# Mutating a minibinder against an MmcQ/YjbR family protein

The target is an MmcQ/YjbR family DNA-binding protein from Propionibacteriales.

Target sequence: MSDSAPSTTELIMDLLARVRRICHSLPEVTERGDDTIAFSVHGRGFAVFWPDWFSDPRPSVWCKAPPGVQEELIEADPERFFRPAWHSRFGWIGVRLEPPPAPDDWSELTAMLETAYRLVAPKKLTRQPPPRE

Starting binder: SMEEAERLLRELRRAQGSNQFAALVEALVEVMGIDEETRDHLYEIRDRYAETDSEEERRELASEALQILYLYLYGN

This is the structural model for those sequences.
């Protein structure tokens, strides 16, 4: 039985690639950064990928959320969802990506990222129905 | 500018010692035009960073400052 597992670097690279795919499937998304990657639409940030933060060695995604949604998610699953300190006044929620999300959790994160995008994107971009393929 | 703020944030992530940490926090507050309430909180972090003997507490304070600054830059 094999004992090999992906390295921490390989895990983080896979997680980032999946987050990038989701974010860049949305219209006119750009990214900035190198280790920490911020995703924006027309200069308005909606998500940030944290590969490994100083006091929390687990990768996470922060994204914009309506205030009531933050509280509901954290109450339902405080091991996966967290409120950045001080940051509740900015309307962001943190999503831990360790352990790696199951397929249903990726579907949930995809919906969260789409919602974050819609909160900041220009209205003309949010009126387009998502393509069905 | 956003590019200068990003450069200073990268330097803050690598900061060694309380003098460098304080200088970078102060520079970021000025470059980003941070509001008085957020600035005062960042300055409390700066001061606690200089006062503590705990490397673990310094890492946590740096993490909090960086989280505030990155979200200020990209959020709202």
């Amino acid at each position: 039985m094999s004992d090999s597992a992906p390295s921490t670097t390989e895990l983080i690279m896979d997680l980032l690639a999946r987050v990038r795919r989701i974010c860049h499937s949305l219209p006119e998304v750009t990214e900035r950064g190198d280790d920490t990657i911020a995703f924006s639409v027309h200069g308005r940030g909606f998500a940030v990928f944290w590969p490994d933060w100083f006091s929390d060695p687990r990768p996470s995604v922060w994204c914009k959320a309506p205030p009531g949604v933050q509280e509901e998610l954290i109450e339902a699953d405080p091991e996966r969802f967290f409120r950045p300190a001080w940051h509740s006044r900015f309307g962001w929620i943190g999503v831990r990506l360790e352990p790696p999300p199951a397929p249903d959790d990726w579907s949930e994160l995809t919906a969260m990222l789409e919602t974050a995008y819609r909160l900041v994107a220009p209205k003309k971009l949010t009126r387009q129905p998502p393509p069905r393929e | 500018s956003m590019e200068e703020a990003e450069r200073l944030l990268r330097e803050l992530r690598r900061a060694q010692g309380s003098n460098q940490f304080a200088a970078l926090v102060e520079a970021l507050v000025e470059v980003m035009g941070i509001d008085e309430e957020t600035r005062d909180h960042l300055y409390e972090i700066r001061d606690r960073y200089a006062e503590t003997d705990s490397e673990e507490e310094r890492r946590e304070l740096a993490s909090e400052a960086l989280q505030i600054l990155y979200l200020y830059l990209y959020g709202n």

Every structure and effect described here comes from computational prediction, not from measurement.

## E51A/A62Q

Say whether E51A/A62Q raises predicted binding.

It doesn't; predicted binding is flat. Binder position 51 has no lasting target contact as either residue, and Q62 rests against the target's F54 just as A62 does. Neither mutation is kept, so the starting binder remains the parent sequence, the best so far, on which each variant is built.

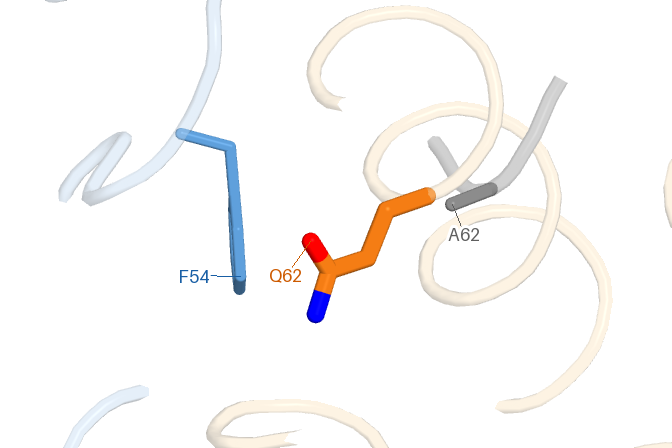
A62Q beside the target's F54, with the old side chain in gray, the new one in orange and target residues in blue. Dashes in these pictures mark polar contacts in a single prediction; the description keeps to bonds found in a majority of the models.

## E6S/E64S

What's the likely effect of E6S/E64S?

Likely a loss in binding. The binder's E6, in helix 1, forms a salt bridge with the target's R32, while its E64 has no regular partner. Serine cannot supply that charge, which may explain the loss, though the variant has no reliable pose to confirm it.

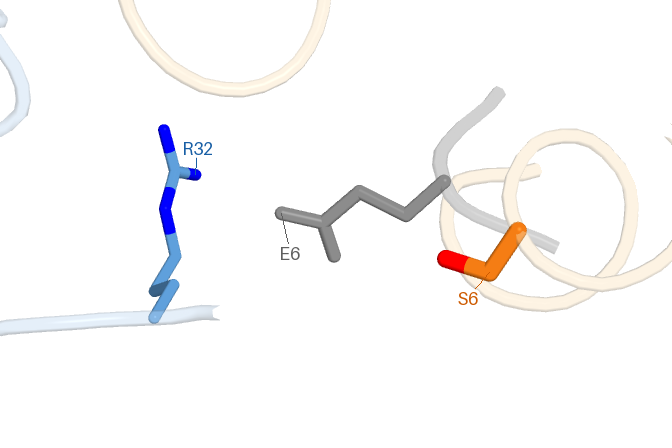
E6S with the target's R32.

## Q67Y/Y74N

Does Q67Y/Y74N improve predicted binding to the target?

No, it makes predicted binding much worse. In helix 4 of the parent sequence, Q67 lies against the target's W53 and W62, and Y74 touches the target's A38 and shares a backbone hydrogen bond with G45. Added bulk at 67 or the lost ring at 74 could be responsible, but the variant's placement is uncertain.

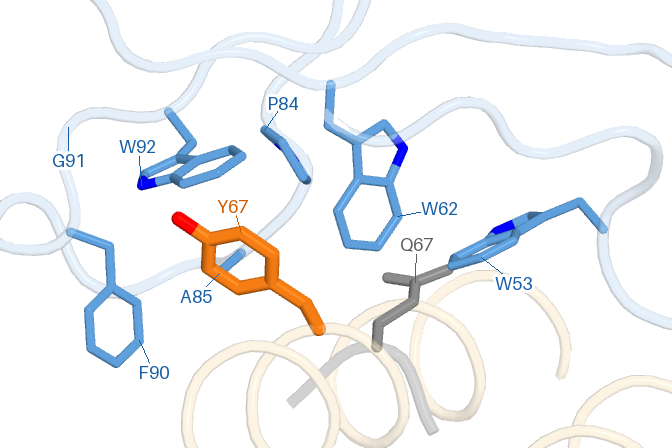
Q67Y with target residues including W53, W62 and F90.

## E6W/L71T

Could E6W/L71T weaken the interaction with the target?

Yes, it likely weakens it. The binder's L71 sits among the target's W62, F90 and W92, aromatic surroundings that should suit leucine better than small, polar threonine. E6W also removes the charge facing the target's R32. With no trustworthy pose, either explanation remains possible.

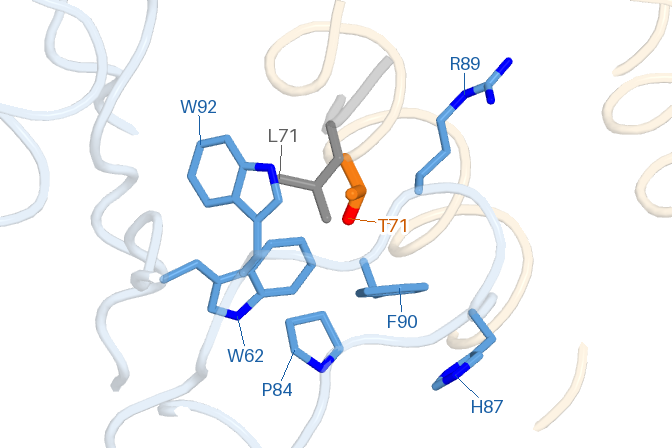
L71T with target residues including W62, F90 and W92.

## E3G/R13G

Is it correct to say that the E3G/R13G variant outperforms the parent sequence in predicted binding?

Incorrect; it is predicted to underperform. The binder's R13 hydrogen-bonds to the target's T36 and leans on F54, whereas G13 only grazes F54. Binder position 3 loses a faint contact with the target's R32, and the binder's Y72 leaves the target's F90. Two glycines may also loosen helix 1.

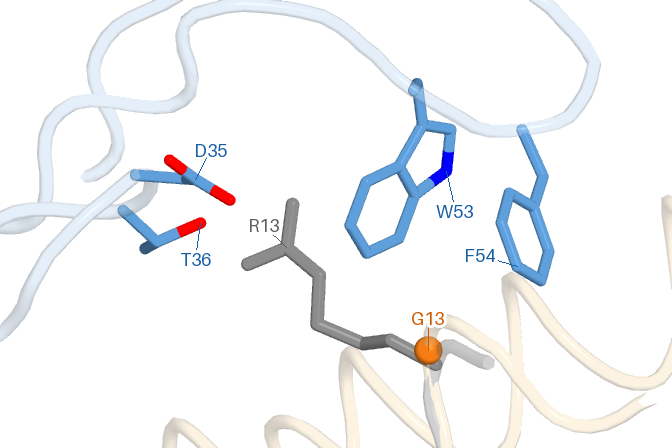
R13G with the target's D35, T36, W53 and F54.

## L71V/N76F

Thinking about L71V/N76F for the binder: is it worth it?

Not for binding; no change is expected. At the binder's tail, N76 only brushes the target's K64, while F76 reaches A38, G45, V48 and W92. However, the binder's V71 gives up the target's F90 and W92, keeping W62 and adding H87, and its R13 loses the hydrogen bond. Gains and losses may cancel.

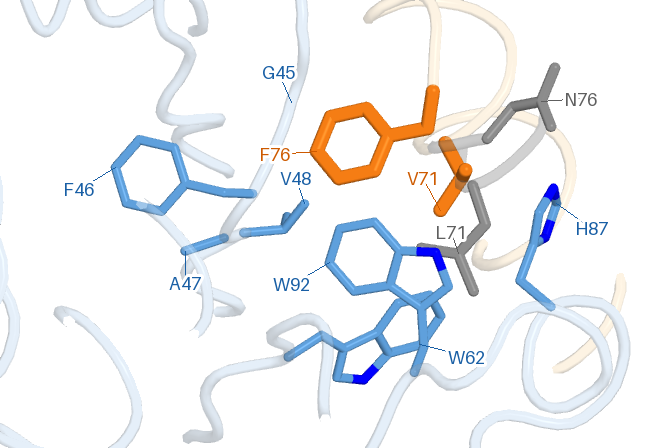
L71V/N76F with target residues including V48, W62, H87 and W92.

## E6I/Q67I

Say whether E6I/Q67I raises predicted binding.

It doesn't; it lowers predicted binding sharply, leaving no dependable pose. Isoleucine cannot pair with the charge of the target's R32, and its branched shape may fit poorly where the binder's slender Q67 meets the target's W53 and W62. Aromatic neighbors do not guarantee that a more hydrophobic residue helps.

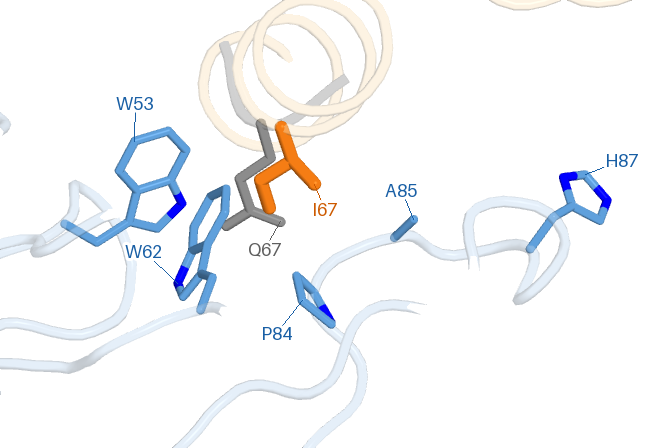
Q67I with target residues including W53, W62 and A85.

## Y70W/L71V

What's the likely effect of Y70W/L71V?

Likely no real change in binding, although the pose shifts. The binder's Y70 touches the target's T36 and W50, and W70 adds I37, A38 and V48. The binder's V71 keeps the target's W62 but trades F90 and W92 for W50 and H87. Meanwhile, helix 1 loses its E6 salt bridge and R13 hydrogen bond, perhaps offsetting the broader packing.

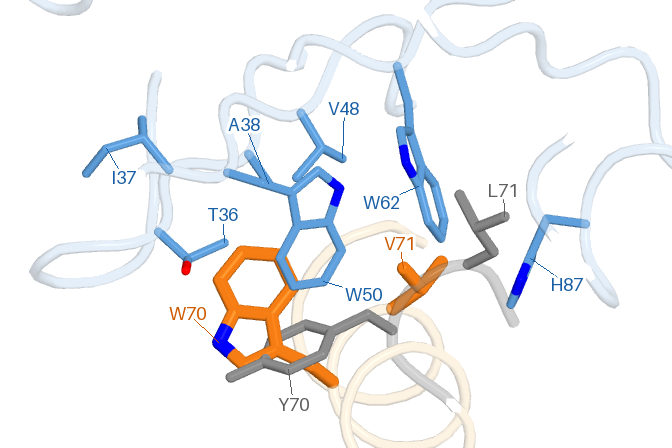
Y70W/L71V with target residues including V48, W50, W62 and H87.

## R13F/L66V

Does R13F/L66V improve predicted binding to the target?

No, it makes predicted binding worse. Both binder positions still meet the target's F54, but F13 cannot make arginine's hydrogen bond to the target's T36, and V66 has less reach than leucine. The binder's Y70 gains a hydrogen bond to the backbone of T36, while its Y72 loses the target's F90. These mixed changes point to no single cause.

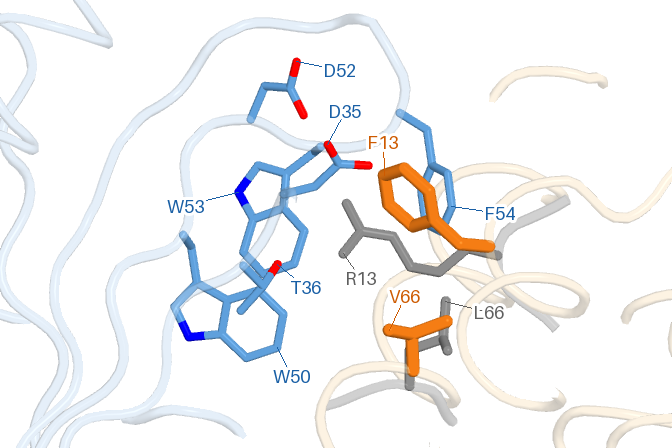
R13F/L66V with target residues including T36, W50 and F54.

## Q67W/Y70L

Could Q67W/Y70L weaken the interaction with the target?

Yes, it likely weakens it. Tryptophan may crowd the space that the binder's Q67 occupies beside the target's W53 and W62, while leucine changes the shape facing the target's T36 and W50. The modelled pose is too uncertain to tell which matters.

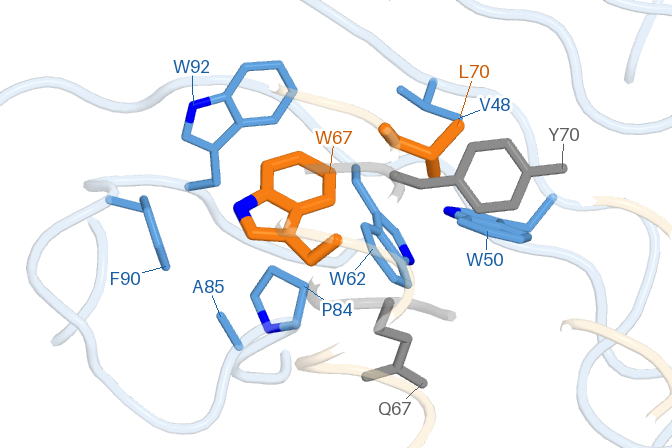
Q67W/Y70L with target residues including W50, W62 and F90.

## R13V/Q67V

Is it correct to say that the R13V/Q67V variant outperforms the parent sequence in predicted binding?

Incorrect; it is predicted to underperform, with no well-defined pose. Two long, polar binder side chains become short, nonpolar ones. Since both large and small replacements for Q67 appear in losing variants, glutamine's shape or polarity may matter, though it is never mutated alone.

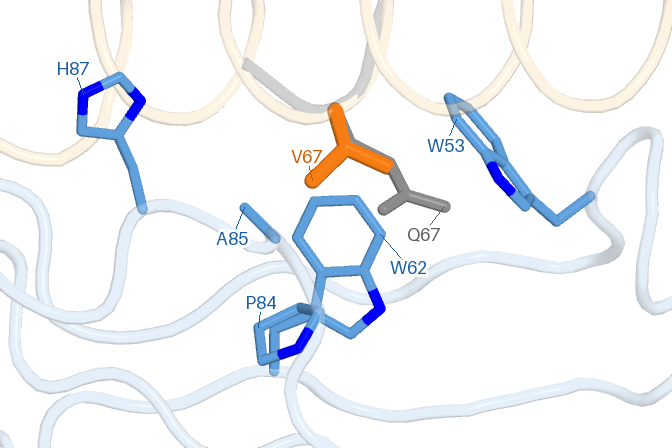
Q67V with target residues including W53, W62 and A85.

## M2W/E6R

Thinking about M2W/E6R for the binder: is it worth it?

Probably not; binding is predicted to fall. The binder's W2 lies against the target's R32 as M2 does, but R6 loses the salt bridge and only skims the target's D34. Placing a positive charge near R32 is a plausible cause. The binder's R13 also loses its hydrogen bond.

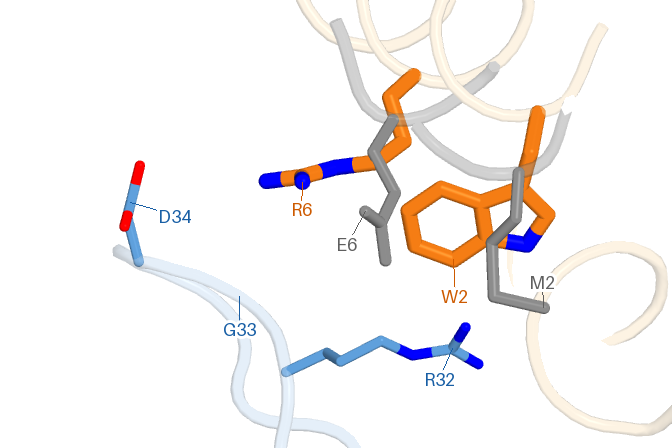
M2W/E6R with the target's R32, G33 and D34.

## I68V/Y70V

Say whether I68V/Y70V raises predicted binding.

It does, by a large predicted margin. Binder position 70 moves from the target's T36 and W50 to W62, and the binder's L66 now reaches W50. Position 68 goes from firm contact with the target's W86 to a light touch on A85 and W86. Smaller side chains may let helix 4 seat better, though their contributions cannot be separated. The binder's R13 loses its hydrogen bond to the target's T36, so that bond appears dispensable. This variant becomes the parent sequence.

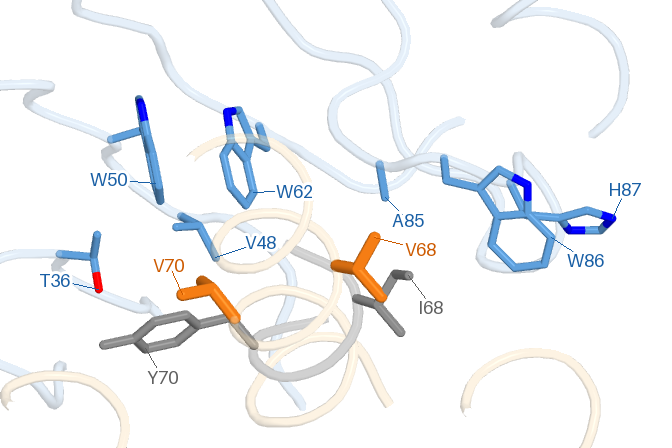
I68V/Y70V with target residues including W50, W62, A85 and W86.

## R13E/Y74F

What's the likely effect of R13E/Y74F?

Likely a large loss in binding. In the new parent sequence, R13 forms a salt bridge with the target's D35, which glutamate would be expected to repel. Y74F keeps the ring that meets the target's A38 but removes its hydroxyl. Charge reversal is the readier explanation, but no credible pose supports it.

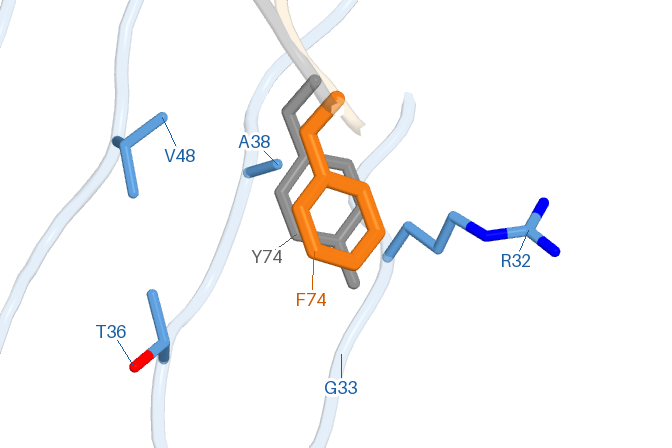
Y74F with target residues including R32, A38 and V48.

## E6S/R59K

Does E6S/R59K improve predicted binding to the target?

No, it makes predicted binding much worse. The binder's K59 reaches the target's F54, where R59 has no stable contact. However, the binder's S6 lets go of the target's R32, and its L71 loses the target's F90. A second decline involving E6S strengthens the suspicion that this acidic side chain matters.

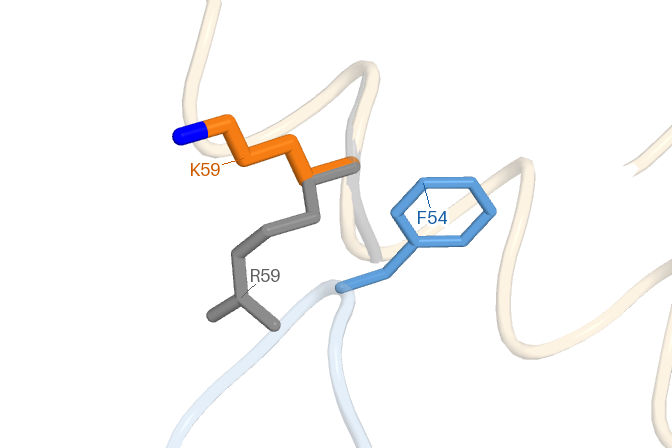
R59K with the target's F54, the old binder overlaid on the new pose.

## T38I/E57R

Could T38I/E57R weaken the interaction with the target?

Unlikely; it is predicted to strengthen it. In binder helix 3, T38 only grazes the target's W86 and R89, whereas I38 nestles against H87, R89 and F90. The binder's Q67 also gains a hydrogen bond to the backbone of the target's A85. Position 57 stays out of steady contact, so nonpolar packing at 38 is the likelier contributor. Both mutations join the parent sequence.

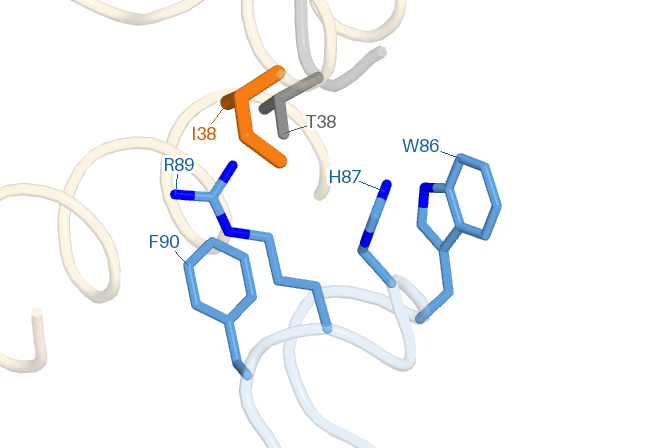
T38I with the target's W86, H87, R89 and F90.

## E6D/V70T

Is it correct to say that the E6D/V70T variant outperforms the parent sequence in predicted binding?

Incorrect; it is predicted to underperform. The binder's D6 preserves the salt bridge with the target's R32. The binder's V70 touches the target's V48 and W62, but T70 retains only W62. A hydroxyl may be unwelcome at this close, nonpolar contact, although the shorter acid could also contribute.

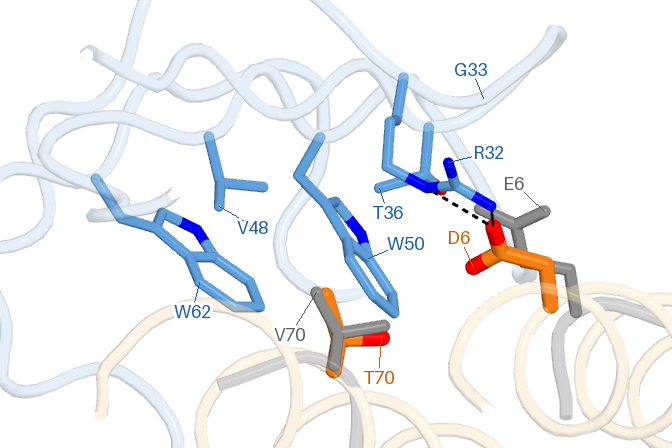
E6D/V70T with target residues including R32, V48 and W62.

## M2I/I38T

Thinking about M2I/I38T for the binder: is it worth it?

Probably not; binding is predicted to fall steeply. The binder's I2 still meets the target's R32, but T38 loses the target's H87 and F90 and hardly reaches R89. The binder's Q67 and V68 also part from the target's A85. This supports a role for I38, without ruling out a cost from M2I.

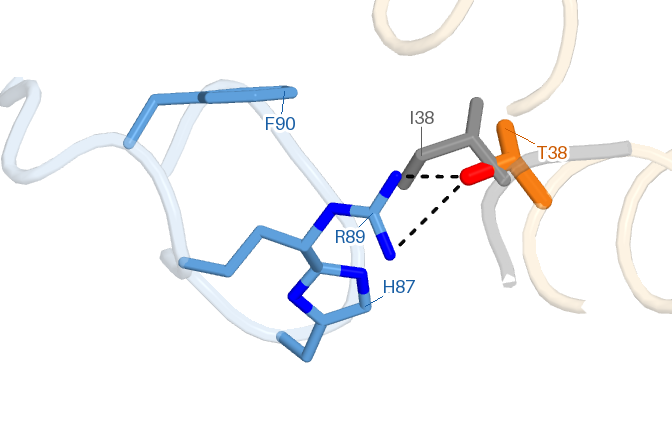
I38T with the target's H87, R89 and F90.

## What the target wants from a binder

The best design carries T38I/E57R/I68V/Y70V. It is predicted to bind far better than the starting binder, with a confidently modelled interface.

Final binder: SMEEAERLLRELRRAQGSNQFAALVEALVEVMGIDEEIRDHLYEIRDRYAETDSEERRRELASEALQVLVLYLYGN

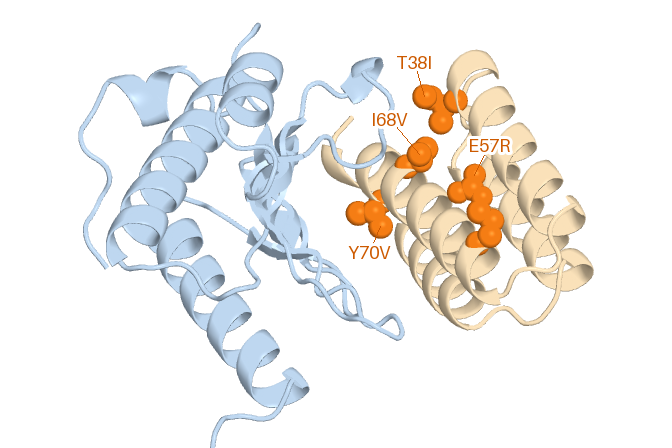
The final complex, with the target in pale blue, the binder in pale orange and the mutated side chains as orange spheres.

The predictions favor a compact, nonpolar face on binder helix 4. L66 meets the target's W50 and F54, V68 meets A85 and F90, V70 meets V48 and W62, and L71 fits among W62, F90 and W92. Within this face, they favor keeping Q67, which hydrogen-bonds to the target's A85 backbone, and Y74, which lies against R32 and A38. On helix 3, they favor isoleucine at 38, against the target's H87, R89 and F90.

Around this core, the modelled charges are complementary: the binder's E6 pairs with the target's R32, its R10 with D34, and its D35 and E37 with R89. Arginine also remains favored at binder position 13, now against the target's W53.

The predictions argue against removing or reversing the charges at binder positions 6 and 13, replacing Q67 with a hydrophobic residue, or placing threonine at 38, 70 or 71. Because mutations come in pairs, each of these preferences is an inference. Extra bulk at 70 or 76 brings more contacts but, alongside L71V, no predicted gain, which suggests that fit counts for more than size.